Side-chain swaps in a nanobody against an SGNH esterase

The target was the SGNH hydrolase-type esterase domain-containing protein from Candidatus Borkfalkia.

Target sequence: MKILFIGDSITDAGRDRSVPSDLGDGYVSLLAEKLRPLYEDKEFTFANRGVTGNRIADIAARLDECLAEKADVVVLLAGVNDVWHKYTDGADFDAQKFAECYAAVAEKIKASGAKLVIAEPFLLDVPDKKRMRREFNEVVAAVKAAAQKYADAYIALDEIFAGVSQAVSVSAYSPDGIHPTHRAARLIADNLIKKIRPFID

Starting nanobody sequence: QVQLVESGGGLVQPGGSLRLSCAASGFTLSGGKSYWVRQAPGKGPEWLSHMYFFLGTTKYTDSVKGRFTISRDNAKNTLYLQMNSLKPDDTAVYYCVAWSESTRGLLYWGQGTQVTVSS

A model of the two together, with the target as the first chain:
């Protein structure tokens, strides 16, 4: 079984992109480490195709290459950069264009015959990210709408992190509100495993 | 200008220890992946250890696991290799290798430092 992960820096997780088998050291690596021993009679191939800085349009531009790998399960986690780059680089953000592109990406993955798992992009409540929250909520709404139409499984990570960070400090999960700690990466991996396991059985 | 400079090599007796240093300039090690590589005379390169920047995970090849430790001091922009229980087979030129997002993923190599383990 081949499981392919598409996304941005959170998925890329410091992998050497010249080594196709490098999983990085984020949620993809943690997921692979935990999932393999649960199914000793199965062979898994994990493919990390996260690229730091990718917005949804960047993913769309390389999607044919990703789908040519013919994975059985595709995990998509993206969307935070589409808002964040407005604040770091002055990039343009248009919620309707994001929604259309995200839906087109999701539709194309589903049409390829892969099981599509959509992980909701997330933003934690830290001071310098508060001003992007309103626009980020538009991204979440678009992702939820696309997931309702095309996803075989969905994980509401933004809601999950909002809930758990009330009980524990936000910095325990993400000091900058964007990039996960080890604790947060494990939470992502654990939730993804729960959604992927039905496709293995 | 991107540069990696190793130091701390030398002659050591079997069972001894050395600490190699790699000072980086022109980019930050904490924004990329770092490696230690050695090359013994007449052999191909052996990728001993690597350190991810995202969560800081370290990995080792079996030949050095438990004896060698990769670490990084972000304030000094310096990578380290602590080498313990050295063996004659550890004799090689040791290279620091790194990339970061700021170098656009290009691998950079240091000049190497000689380690000789001999009675």

All structures and changes in binding described here were computed predictions, and none was measured in the lab.

Trial 1. The starting nanobody, numbered sequentially along its chain, received two swaps: lysine 33 to leucine in CDR1 and phenylalanine 54 to leucine in CDR2. Lys33 had formed a salt bridge with target Asp22, while Phe54 had nestled among target Ile10, Ala13, Asp25, Gly26 and Pro180. By the model, the variant was far less likely to bind, and it was dropped. It could not be placed reliably, and the loss of the charge pair, the ring or both may have been responsible.

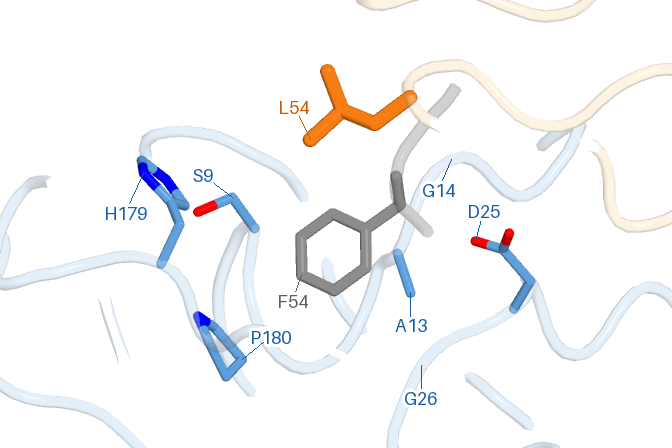
Phenylalanine 54 (gray) to leucine (orange), overlaid on the earlier pose, with target residues including Ala13, Asp25 and Pro180 in blue. The close-ups each come from a single predicted structure, whose polar contacts are dashed; a bond that most other predictions lack is treated as absent in the text.

Trial 2. In CDR3, tryptophan 99 went to threonine and glutamate 101 to asparagine. Trp99 had lain against target Gly14, Arg15 and Asp16. Glu101 had touched target Thr52 and formed a salt bridge with Arg17, but also sat near the like-charged Asp12. This variant was more likely to bind, by the model, and became the best design so far. Thr99 touched only Asp16, which binder Tyr35 now also leaned against, while Asn101 hydrogen-bonded to Arg17 and stayed against Thr52. A neutral amide plausibly eased repulsion from Asp12, though this trial could not separate the two swaps.

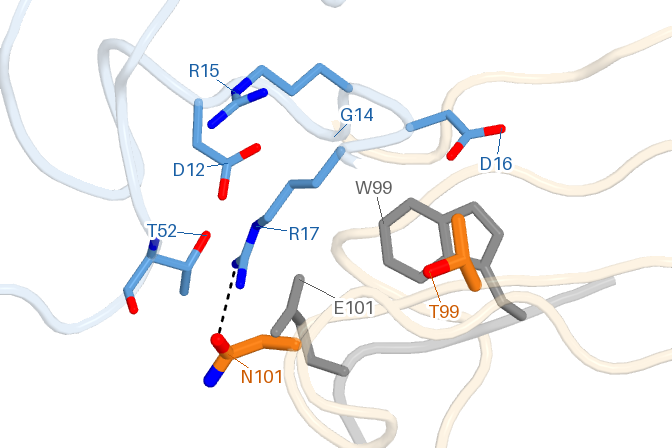
Tryptophan 99 to threonine and glutamate 101 to asparagine, with target Asp12, Asp16, Arg17 and Thr52.

Trial 3. Phenylalanine 54 to tyrosine was paired with leucine 55 to glycine. Next to the Phe54 site, Leu55 had rested on target Asp25, Thr181 and His182, with a backbone hydrogen bond to Asp25. The model judged binding far less likely than for the best design so far, and neither swap was kept. No dependable complex emerged. Glycine removed a side chain and may have loosened the loop, while tyrosine brought a hydroxyl that may not have fitted.

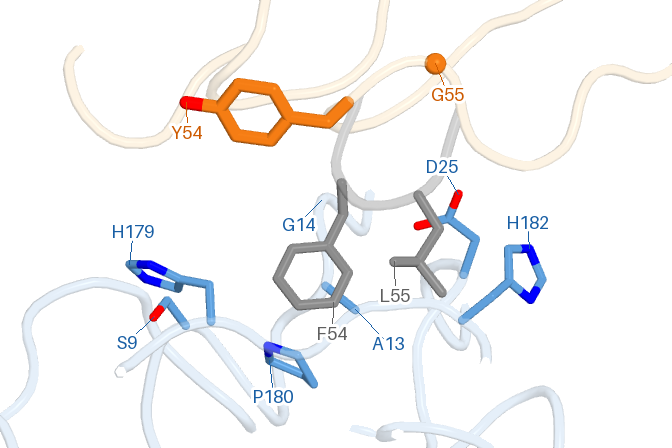
Phenylalanine 54 to tyrosine and leucine 55 to glycine, overlaid on the earlier pose near target Asp25, Pro180 and His182.

Trial 4. Two CDR1 positions changed, glycine 32 to alanine and tyrosine 35 to leucine. Gly32 had only grazed target Gly14, whereas Tyr35 had lain against target Asp16 and hydrogen-bonded to it. Binding became far less likely, by the model, so the pair was discarded. The new contacts were uncertain. Leucine's side chain had no way to hydrogen-bond to a carboxylate, a plausible cost, although alanine may also have contributed.

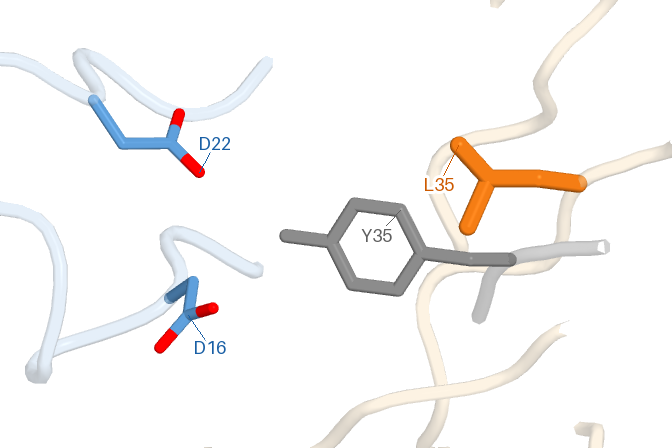
Tyrosine 35 to leucine, beside target Asp16 and Asp22.

Trial 5. Phenylalanine 54, whose ring had sat among target Ile10, Ala13, Pro180 and their neighbors, was swapped to asparagine. The model made this variant far less likely to bind, and Phe54 stayed. There was no convincing placement to inspect, but a small polar amide probably could not replace a broad ring against those nonpolar side chains.

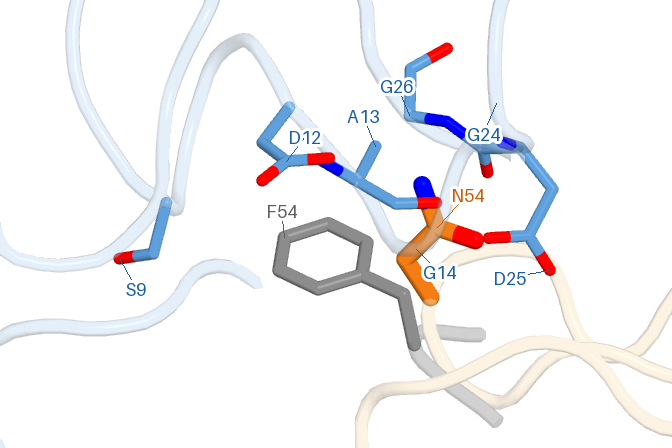
Phenylalanine 54 to asparagine, overlaid on the earlier pose near target Ala13, Asp25 and Gly26.

Trial 6. Phenylalanine 54 to tyrosine was tried alone, at the same site by target Ile10 and Pro180. The result was far less likely to bind, by the model, and was set aside. Its position on the target was unresolved. Since tyrosine added only a hydroxyl, the site may have lacked room or a polar partner for it. This swap could have sufficed for the loss in trial 3.

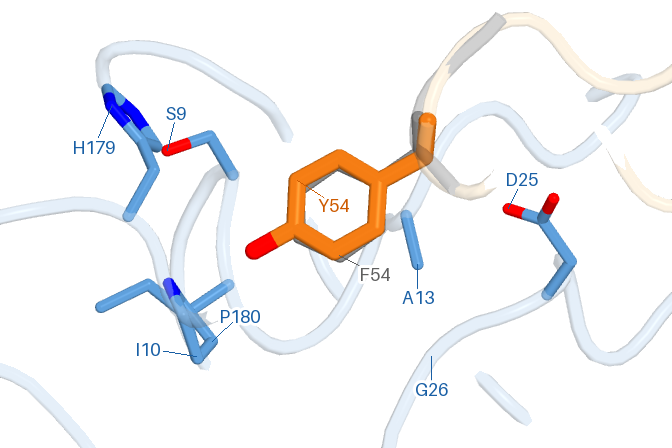
Phenylalanine 54 to tyrosine, among target Ile10, Ala13, Asp25 and Pro180.

Trial 7. Tyrosine 35 to isoleucine came with glycine 56 to serine. Tyr35 had engaged target Asp16, and Gly56 had made a backbone hydrogen bond to target Asp25. According to the model, binding was far less likely, and both swaps were abandoned. No trustworthy arrangement was found. Isoleucine lacked the hydroxyl for Asp16, and serine may have strained a turn that suited glycine.

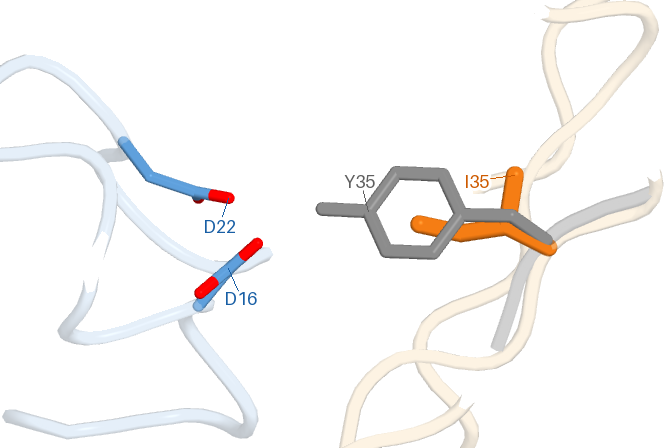
Tyrosine 35 to isoleucine, overlaid on the earlier pose beside target Asp16 and Asp22.

Trial 8. Glycine 31, a CDR1 residue that had just brushed target Gly14, was changed to alanine. The variant was less likely to bind, by the model, so glycine remained. Ala31 made no consistent contact with the target. The contacts did not explain the decline, though the loop may have needed glycine's flexibility.

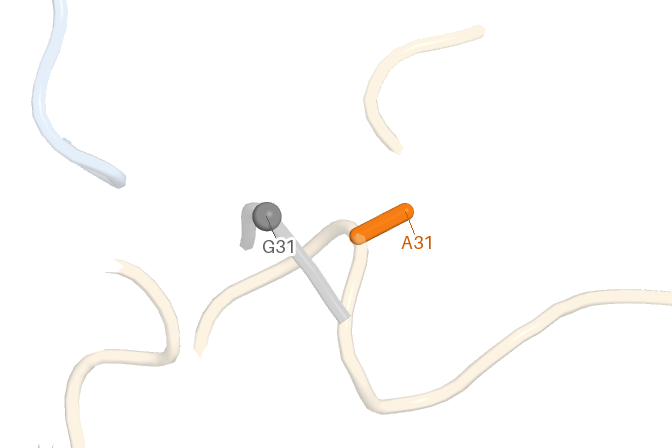
Glycine 31 to alanine, with no target residue near enough to draw.

Trial 9. Threonine 99, which had rested against target Asp16, was swapped to arginine. The model found binding less likely, and Thr99 was retained. Arg99 still touched Asp16, adding a salt bridge to it and a hydrogen bond to target Ser18. However, binder Tyr35 lost its packing against Asp16, as did binder Asn101 against target Thr52. The long side chain may have unsettled its neighbors at a cost greater than its new bonds repaid.

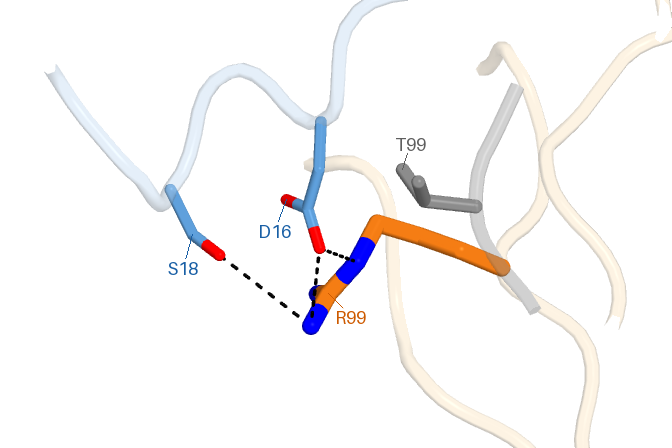
Threonine 99 to arginine, with target Asp16 and Ser18.

Trial 10. Phenylalanine 54 went to isoleucine, replacing the ring that had met target Ile10, Ala13 and Pro180 with a branched hydrocarbon. By the model, this design was far less likely to bind, and it was not kept. It yielded no credible complex. Hydrophobicity alone was apparently insufficient, suggesting that the ring's size and flat shape mattered.

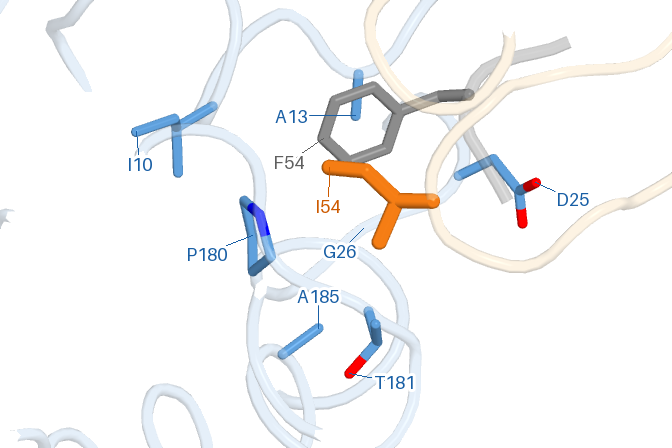
Phenylalanine 54 to isoleucine, among target Ile10, Ala13, Gly26 and Pro180.

Trial 11. Leucine 55 to lysine was combined with leucine 107 to arginine. Leu55 had covered target Asp25, Thr181 and His182, while Leu107 in CDR3 had skimmed target Asp16 and Ser18. The pair left the nanobody far less likely to bind, by the model, and was rejected. Its contacts could not be assigned. Despite the nearby aspartates, positive charge may have been a poor substitute for nonpolar packing at one or both positions.

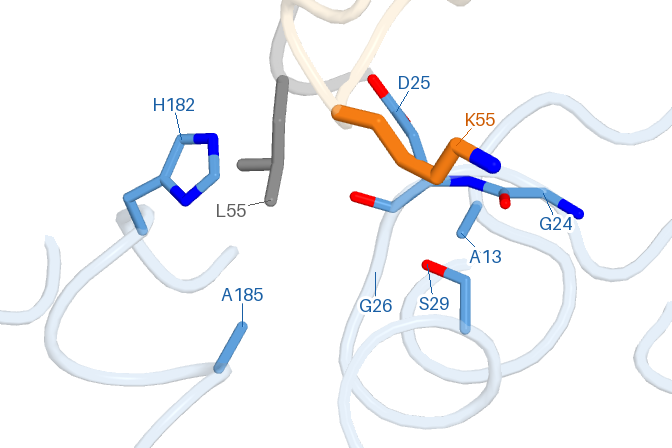
Leucine 55 to lysine, overlaid on the earlier pose near target Asp25, Gly26 and His182.

Trial 12. The swaps were tyrosine 35 to leucine and asparagine 101 to lysine. The old residues had hydrogen-bonded to target Asp16 and Arg17, respectively. The model rated binding far less likely, and the best design so far stood. No clear binding geometry appeared. Losing the Asp16 bond or putting a positive charge beside Arg17 could each have hurt.

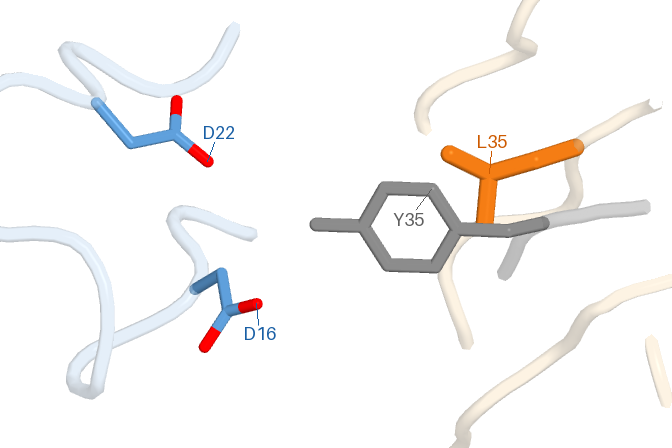
Tyrosine 35 to leucine, shown with target Asp16 and Asp22.

Trial 13. Two neighbors traded identities, phenylalanine 54 to leucine and leucine 55 to phenylalanine. Both had touched target Asp25, with Phe54 also reaching target Pro180 and Leu55 target His182. Binding was far less likely, by the model, and the exchange was undone. The variant had no reliable placement. Its composition was unchanged, so the exact location of each shape seemed to matter.

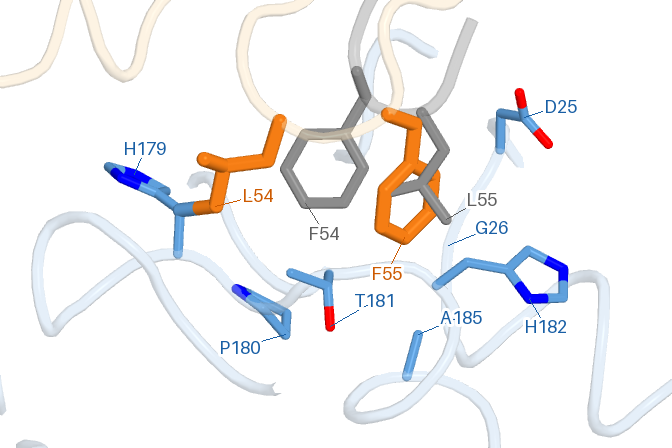
Phenylalanine 54 to leucine and leucine 55 to phenylalanine, with target Asp25, Pro180, Thr181 and His182.

Trial 14. Tyrosine 52 in CDR2 was changed to phenylalanine. It had lain across target Gly14, Asp22, Gly24 and Asp25 and hydrogen-bonded to Asp22. The model considered the variant far less likely to bind, so Tyr52 stayed. Although the new complex was too uncertain to read, only a hydroxyl had been removed, which pointed to the Asp22 hydrogen bond as an anchor.

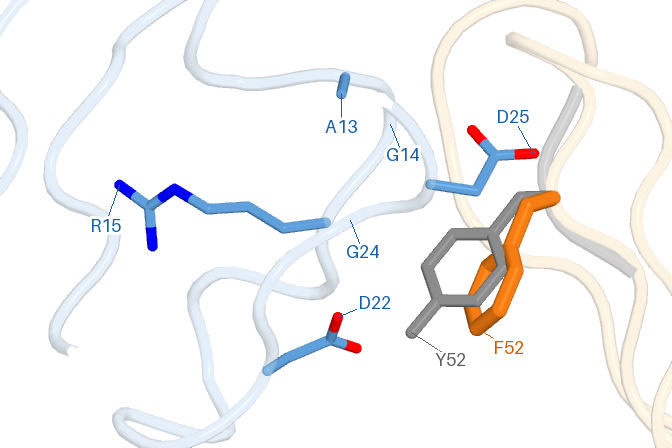
Tyrosine 52 to phenylalanine, overlaid on the earlier pose near target Gly14, Asp22 and Asp25.

Trial 15. Asparagine 101, which had bonded to target Arg17 and touched target Thr52, was returned to glutamate. This was far less likely to bind, by the model, and Asn101 was kept. The nanobody could not be positioned with confidence, perhaps because repulsion from target Asp12 returned. Asparagine was thus favored alongside Thr99. The starting design had carried glutamate too, where the broader contacts of Trp99 may have compensated.

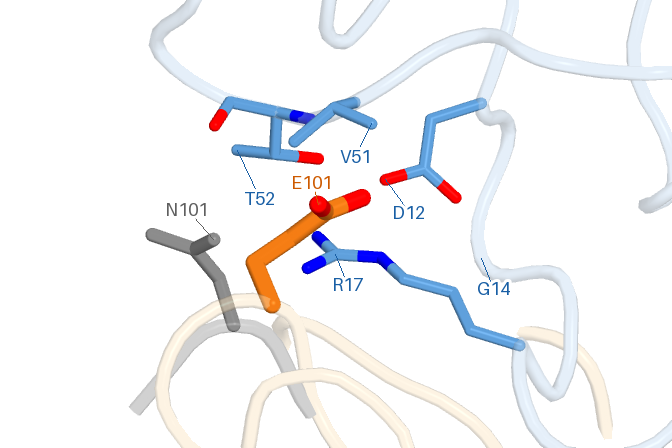
Asparagine 101 to glutamate, overlaid on the earlier pose near target Asp12, Arg17 and Thr52.

Trial 16. Arginine 104 in CDR3, which had made only glancing contact with target Arg17, was swapped to tryptophan. By the model, the variant was more likely to bind, and it became the best design so far. Trp104 lightly touched target Arg17 and Val51, while binder Tyr35 lost its packing against target Asp16 but kept the hydrogen bond. These contacts hardly explained the gain, though removing a positive charge near Arg17 may have helped.

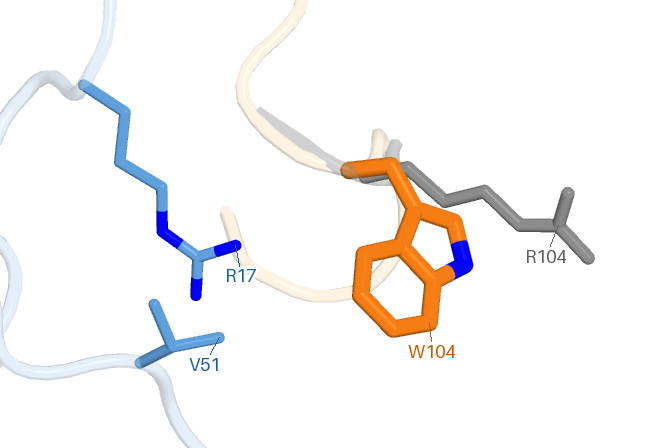
Arginine 104 to tryptophan, with target Arg17 and Val51.

The best design overall carried tryptophan 99 to threonine, glutamate 101 to asparagine and arginine 104 to tryptophan. By the model, it was far more likely to bind than the starting nanobody, and its interface was predicted with confidence.

Final nanobody sequence: QVQLVESGGGLVQPGGSLRLSCAASGFTLSGGKSYWVRQAPGKGPEWLSHMYFFLGTTKYTDSVKGRFTISRDNAKNTLYLQMNSLKPDDTAVYYCVATSNSTWGLLYWGQGTQVTVSS

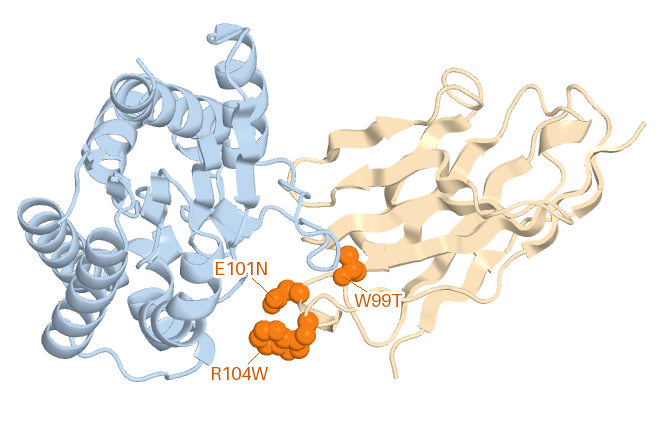
The whole final complex, with the target pale blue, the binder pale orange and side chains that differ from the start as orange spheres.

Against this target, the predictions favored an intact CDR2: Tyr52 with its hydroxyl on target Asp22, an unsubstituted phenyl ring at position 54, and backbone hydrogen bonds from Leu55, Gly56 and Thr57 to target Asp25. They also favored keeping binder Lys33 opposite target Asp22 and binder Tyr35 opposite target Asp16, although positions 33, 35, 55 and 56 changed only in paired swaps and Thr57 was never varied. The gains came in CDR3, with a small threonine at 99 alongside a neutral amide at 101, and tryptophan in place of arginine at 104. The predictions argued against smaller or more polar residues at 54, removal of the Tyr52 hydroxyl, alanine at 31, arginine at 99 and glutamate at 101 alongside Thr99.